# A nanobody on the strands of a tick lipocalin

The surface this nanobody covered was a patch of beta strands and adjoining loops, where a tyrosine, a methionine and an isoleucine lay among polar and charged neighbors. It belonged to a putative group I salivary lipocalin from Rhipicephalus ticks.

Target sequence: MRAEALFVVFVFFVDVRGAPLKDLIDALNTTRPIWLYKQSYEHSPEAVGRTCVYWNKKDLSSSSYVFDYTFKQKGHYHTDQKTQAELSNMSGAGIMDVTYKREKVEPTQVYYTLDKWSPNEKCFILTRNVNGYYACDLYVWDENAKPGAHGTCDARYKEICGEGPTVFSEDECK

Starting nanobody: DVQLQASGGGSVQAGGSLRLSCVASQNILLFEFMGWYRQVPGSQRERVALILGGLTGYAGSVEGRFTISRDNAKNSIYLQMNNLKPEDSAVYYCRAGSGRSYWGQGTQVTVSS

Here is the predicted structure of the unmutated complex.
């Protein structure tokens, strides 16, 4: 019953409409790093073991976000410059449609819904649907990328995606 | 590798209805994203409807009039378009995928006053 209870609670508590596009634009509007703090899923075999993942804004409009995508893997930092994202409003929800570069293959399209933006805690949650589950990324602005600074986002993340590996560490990443 | 075949376009009078279909060459349960786009000549493609997991969403200009749906048994994605307006006239495209994203061929919708 543990798996059934977890699944049922997830389905009954989750509001899947998403937060508005204005909140998404506000969440992206910083010149400092936006750190991936928690992630409830693995993107691909290529991405296994990535840590210290962050975005640096290069351009932001009401319909477009361009950022440098940086991560650490096997002890080395990698940066994909000018990663393109399209922002849109769909039934009142902020949608972020990212084209990630991949080595030797076609780029990967990832479609996010903004679940939550906390302007006070400078944190936000992007969701996907992976294999029938809500999958979450918890992002935190650089100045709040530390334990205890984003409690409402932590609580919401746990509510909709449960526990996931923390992919950020001050000792390793800063 | 994935083929998407869109069909069901045509001409109707304002207030009429059309149903677009998009048949996929693989199991649509594998898709993370399914959506319909439209384009008038000289403009960028506009997303009008999406399914993103269990979520459906619509552009404000079509909300309440258009319904996106799927039939997993037929590997098909649909767009039911009701109360059509002349500004809905466009070439409509389906798009779907997981990671890699694929486009269907366009199907013309023409709504006369």

All structures and outcomes here were computed, so they are plausible but untested predictions. Residues are numbered sequentially along each chain, not by an antibody scheme. Each mutant was made from the best design so far, called the parent, and compared with it.

## CDR3 and the target's Q109 and Y111

The first mutation was S101->T in CDR3, where serine rested against the target's Q109 and hydrogen-bonded to its Y111. The predicted affinity exceeded that of the starting design, and this mutant became the parent. Threonine leaned on Y111, without either of serine's contacts in this model. Its extra methyl group probably suited the aromatic ring.

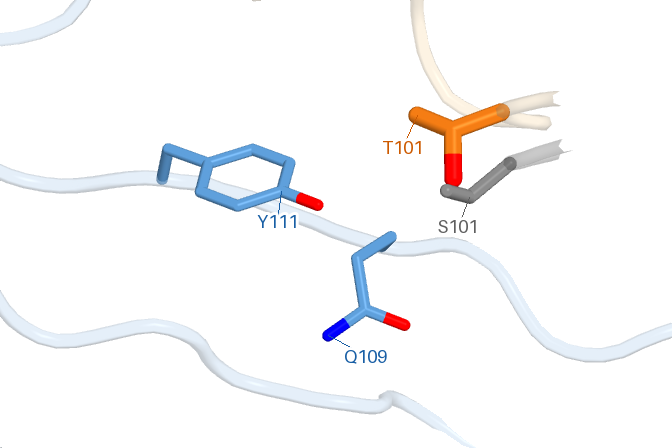
S101->T beside the target's Q109 and Y111, with the old side chain gray, the new one orange and target residues blue. Throughout, dashed lines are the polar contacts of just the one model drawn; only those that persist from model to model count as bonds in the text.

## CDR1 and CDR2 across the strands

F33->L changed a CDR1 residue lying against the target's Y111, while Y58->L changed a CDR2 residue whose backbone hydrogen-bonded to the target's S91. Introduced together, they gave a much lower predicted affinity, and the parent stayed. Both leucines kept those contacts, but the binder's L50 lost touch with the target's I95, and its E63 lost a hydrogen bond to S91. One or both rings may have helped seat the surrounding interface.

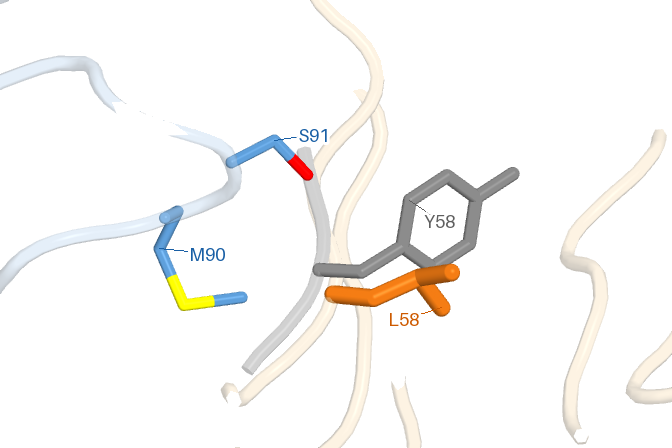
Y58->L with the target's M90 and S91.

E32->D and F33->S altered neighbors in CDR1. E32 formed a salt bridge with the target's R128 and touched its N129, while F33 met its Y111. The pair was predicted to strongly disfavor binding and was dropped. The mutant could not be placed reliably on the target. Aspartate keeps the charge but has less reach, and serine lacks the ring, so either could have been responsible.

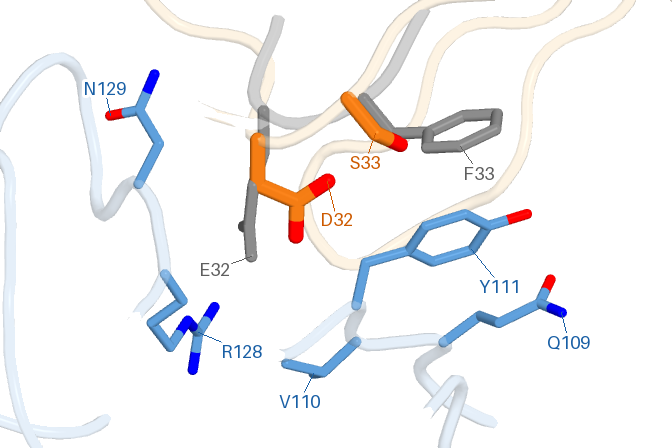
E32->D and F33->S with the target's Q109, Y111, R128 and N129.

In CDR2, G53->T replaced a glycine that grazed the target's N129, and L55->H a leucine that brushed its A93, I95 and T113. These mutations left predicted binding about unchanged, so the parent was retained. T53 hydrogen-bonded to N129, while H55 met the target's R17, M90 and T113 and bonded to the M90 backbone. The binder shifted, and its framework residue R47 traded contacts with the target's S88 and M90 for a salt bridge to E86. Gains and losses may have canceled.

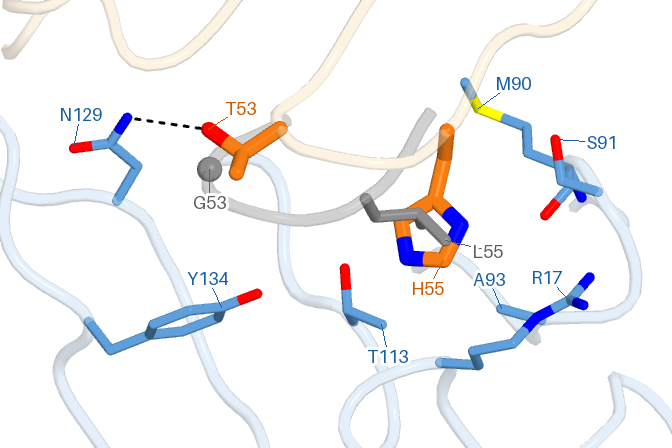
G53->T and L55->H among target residues including R17, M90, T113 and N129.

G54->S and T56->I also fell in CDR2, where G54 lightly touched the target's Y134 and T56 its S91. In silico, the pair raised affinity, and both were carried forward. S54 made a hydrogen bond to Y134, whereas I56 still only skimmed S91. The new bond is the likelier explanation, though neither mutation was tried alone.

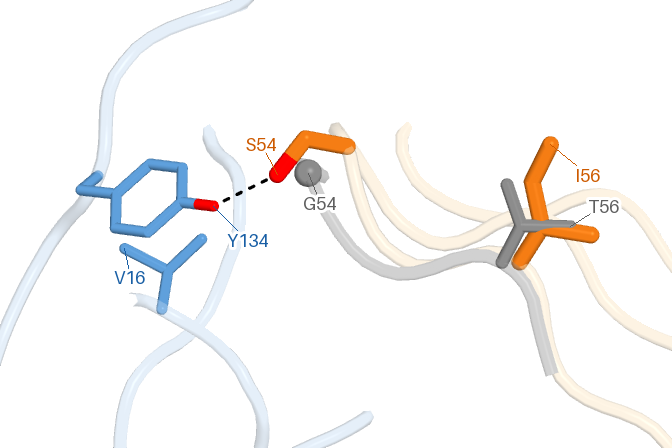
G54->S and T56->I with the target's V16 and Y134.

## Backbone bonds and the rim of the interface

G53->S came with G99->P. G53 sat at the edge of the target's N129, and G99 in CDR3 shared a backbone hydrogen bond with its Q109. Carrying both, the binder was predicted to bind far worse than the parent, which stayed. S53 settled against N129 and P99 kept the backbone bond, but the binder's T101 no longer pressed on the target's Y111. Glycine allows backbone shapes that other residues resist, so either replacement might have strained its loop.

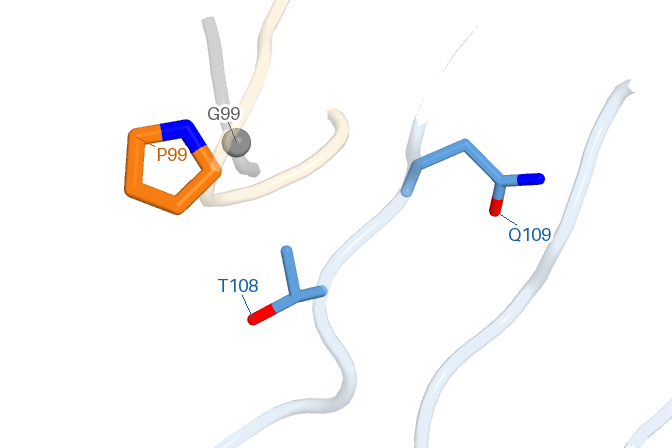
G99->P beside the target's T108 and Q109.

L30->N changed a CDR1 residue with no lasting target contact, and A59->L a CDR2 residue that grazed the target's N89 and M90. The computed affinity surpassed the parent's, making this mutant the new parent. N30 just reached the target's N131, and L59 only brushed M90. Such faint contacts did not explain the gain.

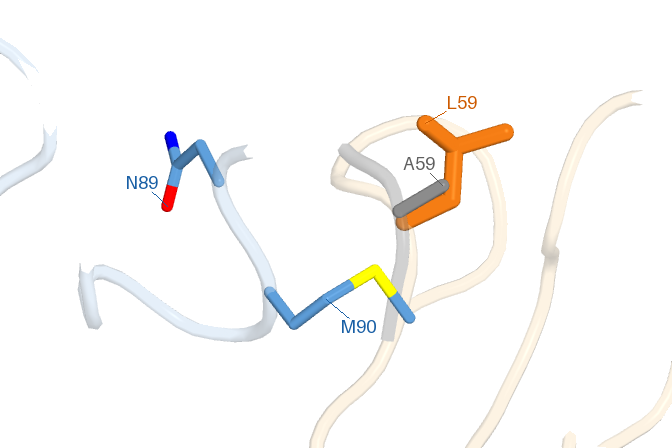
A59->L near the target's N89 and M90.

Next came G53->N, at the glycine bordering the target's N129, and Y58->W, at the tyrosine whose backbone bonded to its S91. Once they were introduced, modelled affinity was severely compromised, and neither was kept. No dependable bound arrangement emerged. Both mutations added bulk, so crowding was possible, but there were no contacts to confirm it.

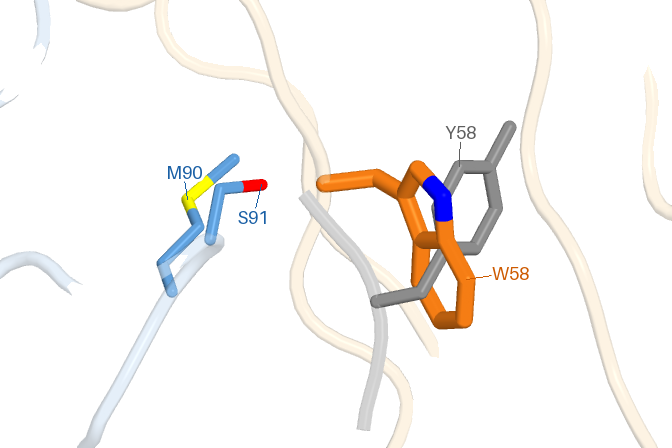
Y58->W beside the target's M90 and S91.

## The target's M90, I95 and Y111

F33->I removed the ring lying on the target's Y111, and L50->K put a charge where a CDR2 leucine nestled against its M90 and I95. In this part of the interface, the pair heavily disfavored predicted binding and was discarded. I33 still met Y111, and K50 touched M90 and hydrogen-bonded to the target's S88. However, the binder shifted, and its R47 exchanged the target's S88, M90 and D97 for E86. Lysine may have suited the oily patch poorly and displaced the like-charged R47, although I33 could also have contributed.

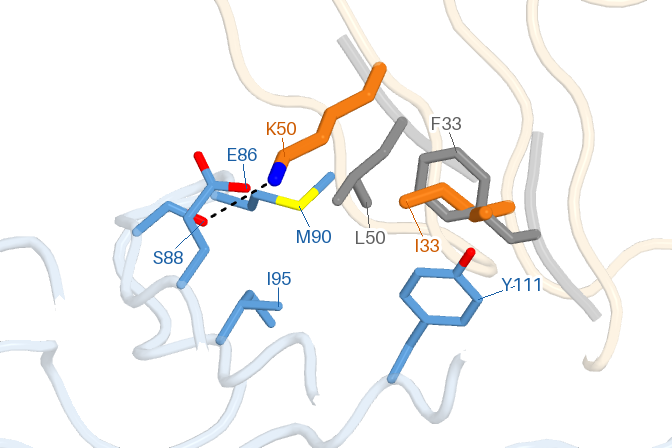
F33->I and L50->K with the target's E86, S88, M90, I95 and Y111.

F33->W, on its own, enlarged the ring facing the target's Y111. It greatly weakened predicted binding, and the parent stayed. Tryptophan lay against the target's Y111 and Q109 and bonded to the Q109 backbone, and other binder residues gained contacts too. Yet the binder's Y58 lost its backbone bonds to the target's S91, and R47 came away from the target's M90. The larger ring apparently won local contacts at the expense of more valuable ones elsewhere.

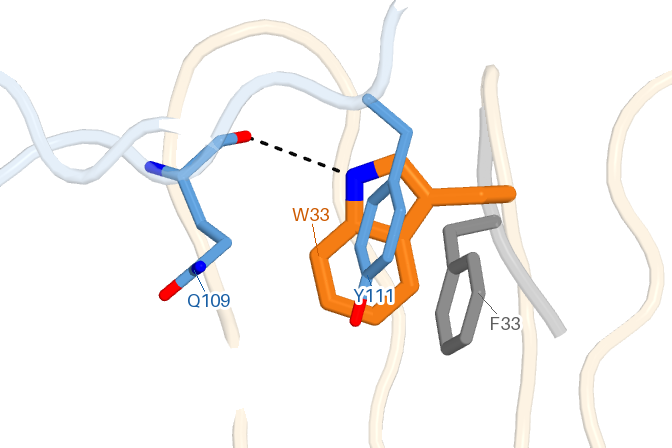
F33->W with the target's Q109 and Y111.

F33->S and Y58->L, previously tried with other partners, together replaced the ring on the target's Y111 and the tyrosine bonded to its S91. In silico, they lowered affinity sharply and were not adopted. The model could not settle on how this mutant bound. Leucine at both positions had still given a defined complex in an earlier parent, hinting that serine left too little nonpolar surface at position 33.

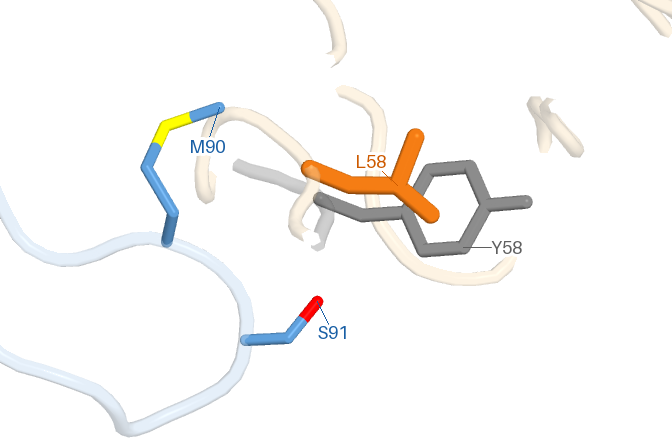
Y58->L alongside the target's M90 and S91.

## CDR1 and CDR3 around the strand bearing Y111

N30->L and T101->S restored two starting residues. In the parent, N30 skimmed the target's N131, and T101 by now both rested on and hydrogen-bonded to its Y111. With these reversions, the binder was expected to bind worse, so N30 and T101 remained. L30 had no stable contact, S101 touched the target's Q109 instead of Y111, and the binder's R100 left the target's E106. This agreed with the earlier benefit of threonine alone, though position 30 may have shared in the loss.

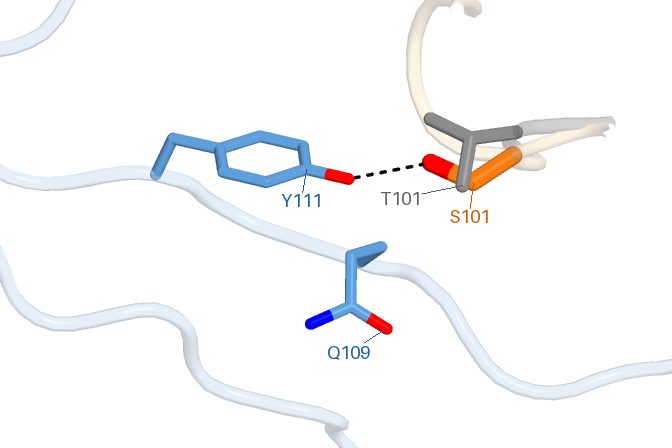
T101->S with the target's Q109 and Y111.

G99->L added a branched side chain at the CDR3 glycine that paired with the backbone of the target's Q109. The predicted affinity trailed far behind the parent's, and glycine stayed. No trustworthy complex was obtained. Together with the proline mutant, this suggested that position 99 needed glycine's small size or flexibility.

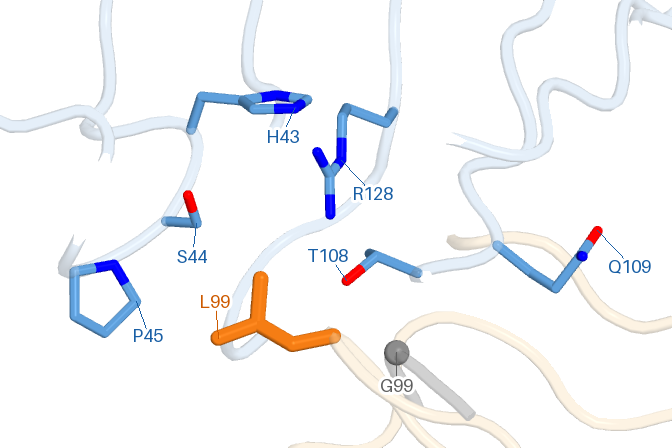
G99->L among the target's H43, S44, P45, T108, Q109 and R128.

F33->D put an acid in place of the ring against the target's Y111. Introduced alone, it gave a greatly reduced computed affinity and was rejected. Aspartate scarcely reached Y111. Despite some new contacts elsewhere, the binder's L50, R100 and T101 lost their packing against the target's M90, E106 and Y111, respectively. Phenylalanine seemed to support a wider fit that neither a small acid nor a larger ring could reproduce.

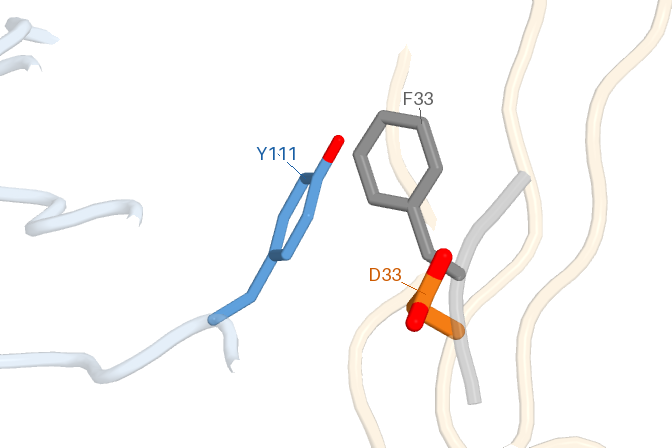
F33->D facing the target's Y111.

## From the target's M90 to its R128 and N129

L50->Y and G53->D changed the leucine on the target's M90 and I95 and the glycine beside its N129. Within CDR2, the pair was predicted to be highly unfavorable to binding, and the parent was kept. The mutant's position on the target was uncertain. Tyrosine may have been too large for the patch, or aspartate unsuited to the loop.

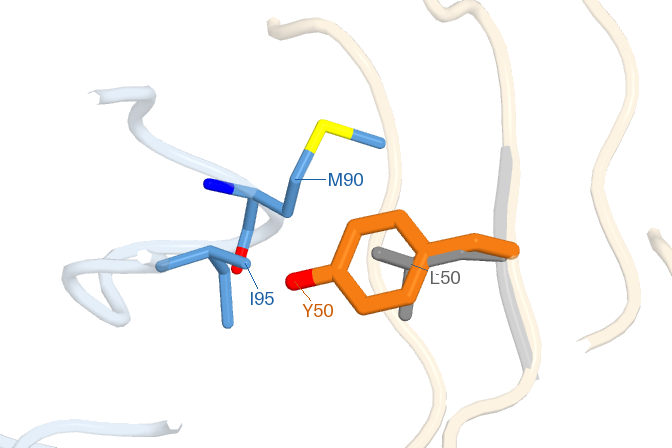
L50->Y with the target's M90 and I95, the mutant overlaid on the parent's pose.

E32->M removed the charge paired with the target's R128, while L50->D added one against its M90 and I95. These mutations weakened modelled binding drastically and were not carried forward. Again, no reliable placement was found. Losing a salt bridge and pressing an acid against nonpolar side chains could each be costly, and this mutant did not separate them.

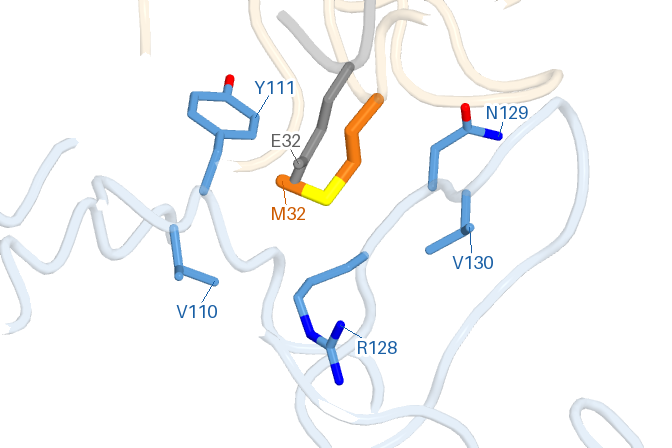
E32->M near the target's V110, Y111, R128, N129 and V130.

## The whole interface

The best design combined L30->N, G54->S, T56->I, A59->L and S101->T. It was predicted to bind far better than the starting nanobody, with a confidently modelled interface.

Final sequence: DVQLQASGGGSVQAGGSLRLSCVASQNILNFEFMGWYRQVPGSQRERVALILGSLIGYLGSVEGRFTISRDNAKNSIYLQMNNLKPEDSAVYYCRAGSGRTYWGQGTQVTVSS

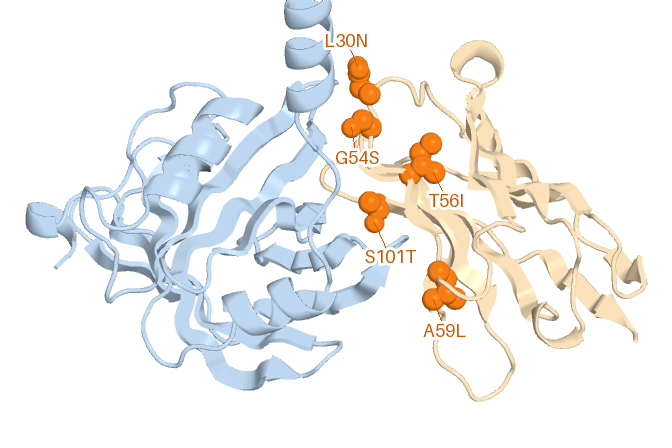
The final complex, with the target pale blue, the binder pale orange and side chains that differ from the start as orange spheres.

The predictions favored a closely fitted nonpolar center. The binder's F33, L52 and T101 gathered on the target's Y111, while L50 covered the target's M90 and I95, and L55 its T113. Single mutations gave the firmest preferences: phenylalanine over tryptophan or aspartate at 33, threonine over serine at 101, and glycine over leucine at 99.

Around that center, the favored design held polar links from binder to target: acidic E32 to R128, basic R47 to D97 and S88, the small hydroxyl side chain of S54 to Y134, and E63 to S91. Backbone bonds joined Y58 to the target's S91 and G99 to its Q109.

The predictions argued against resizing F33 or replacing G99 and, on the weaker evidence of paired mutations, against charge or extra bulk at 50 and substitutions at 32 or 58. They favored modest changes and mutations at lightly engaged positions that left the central packing and backbone bonds in place.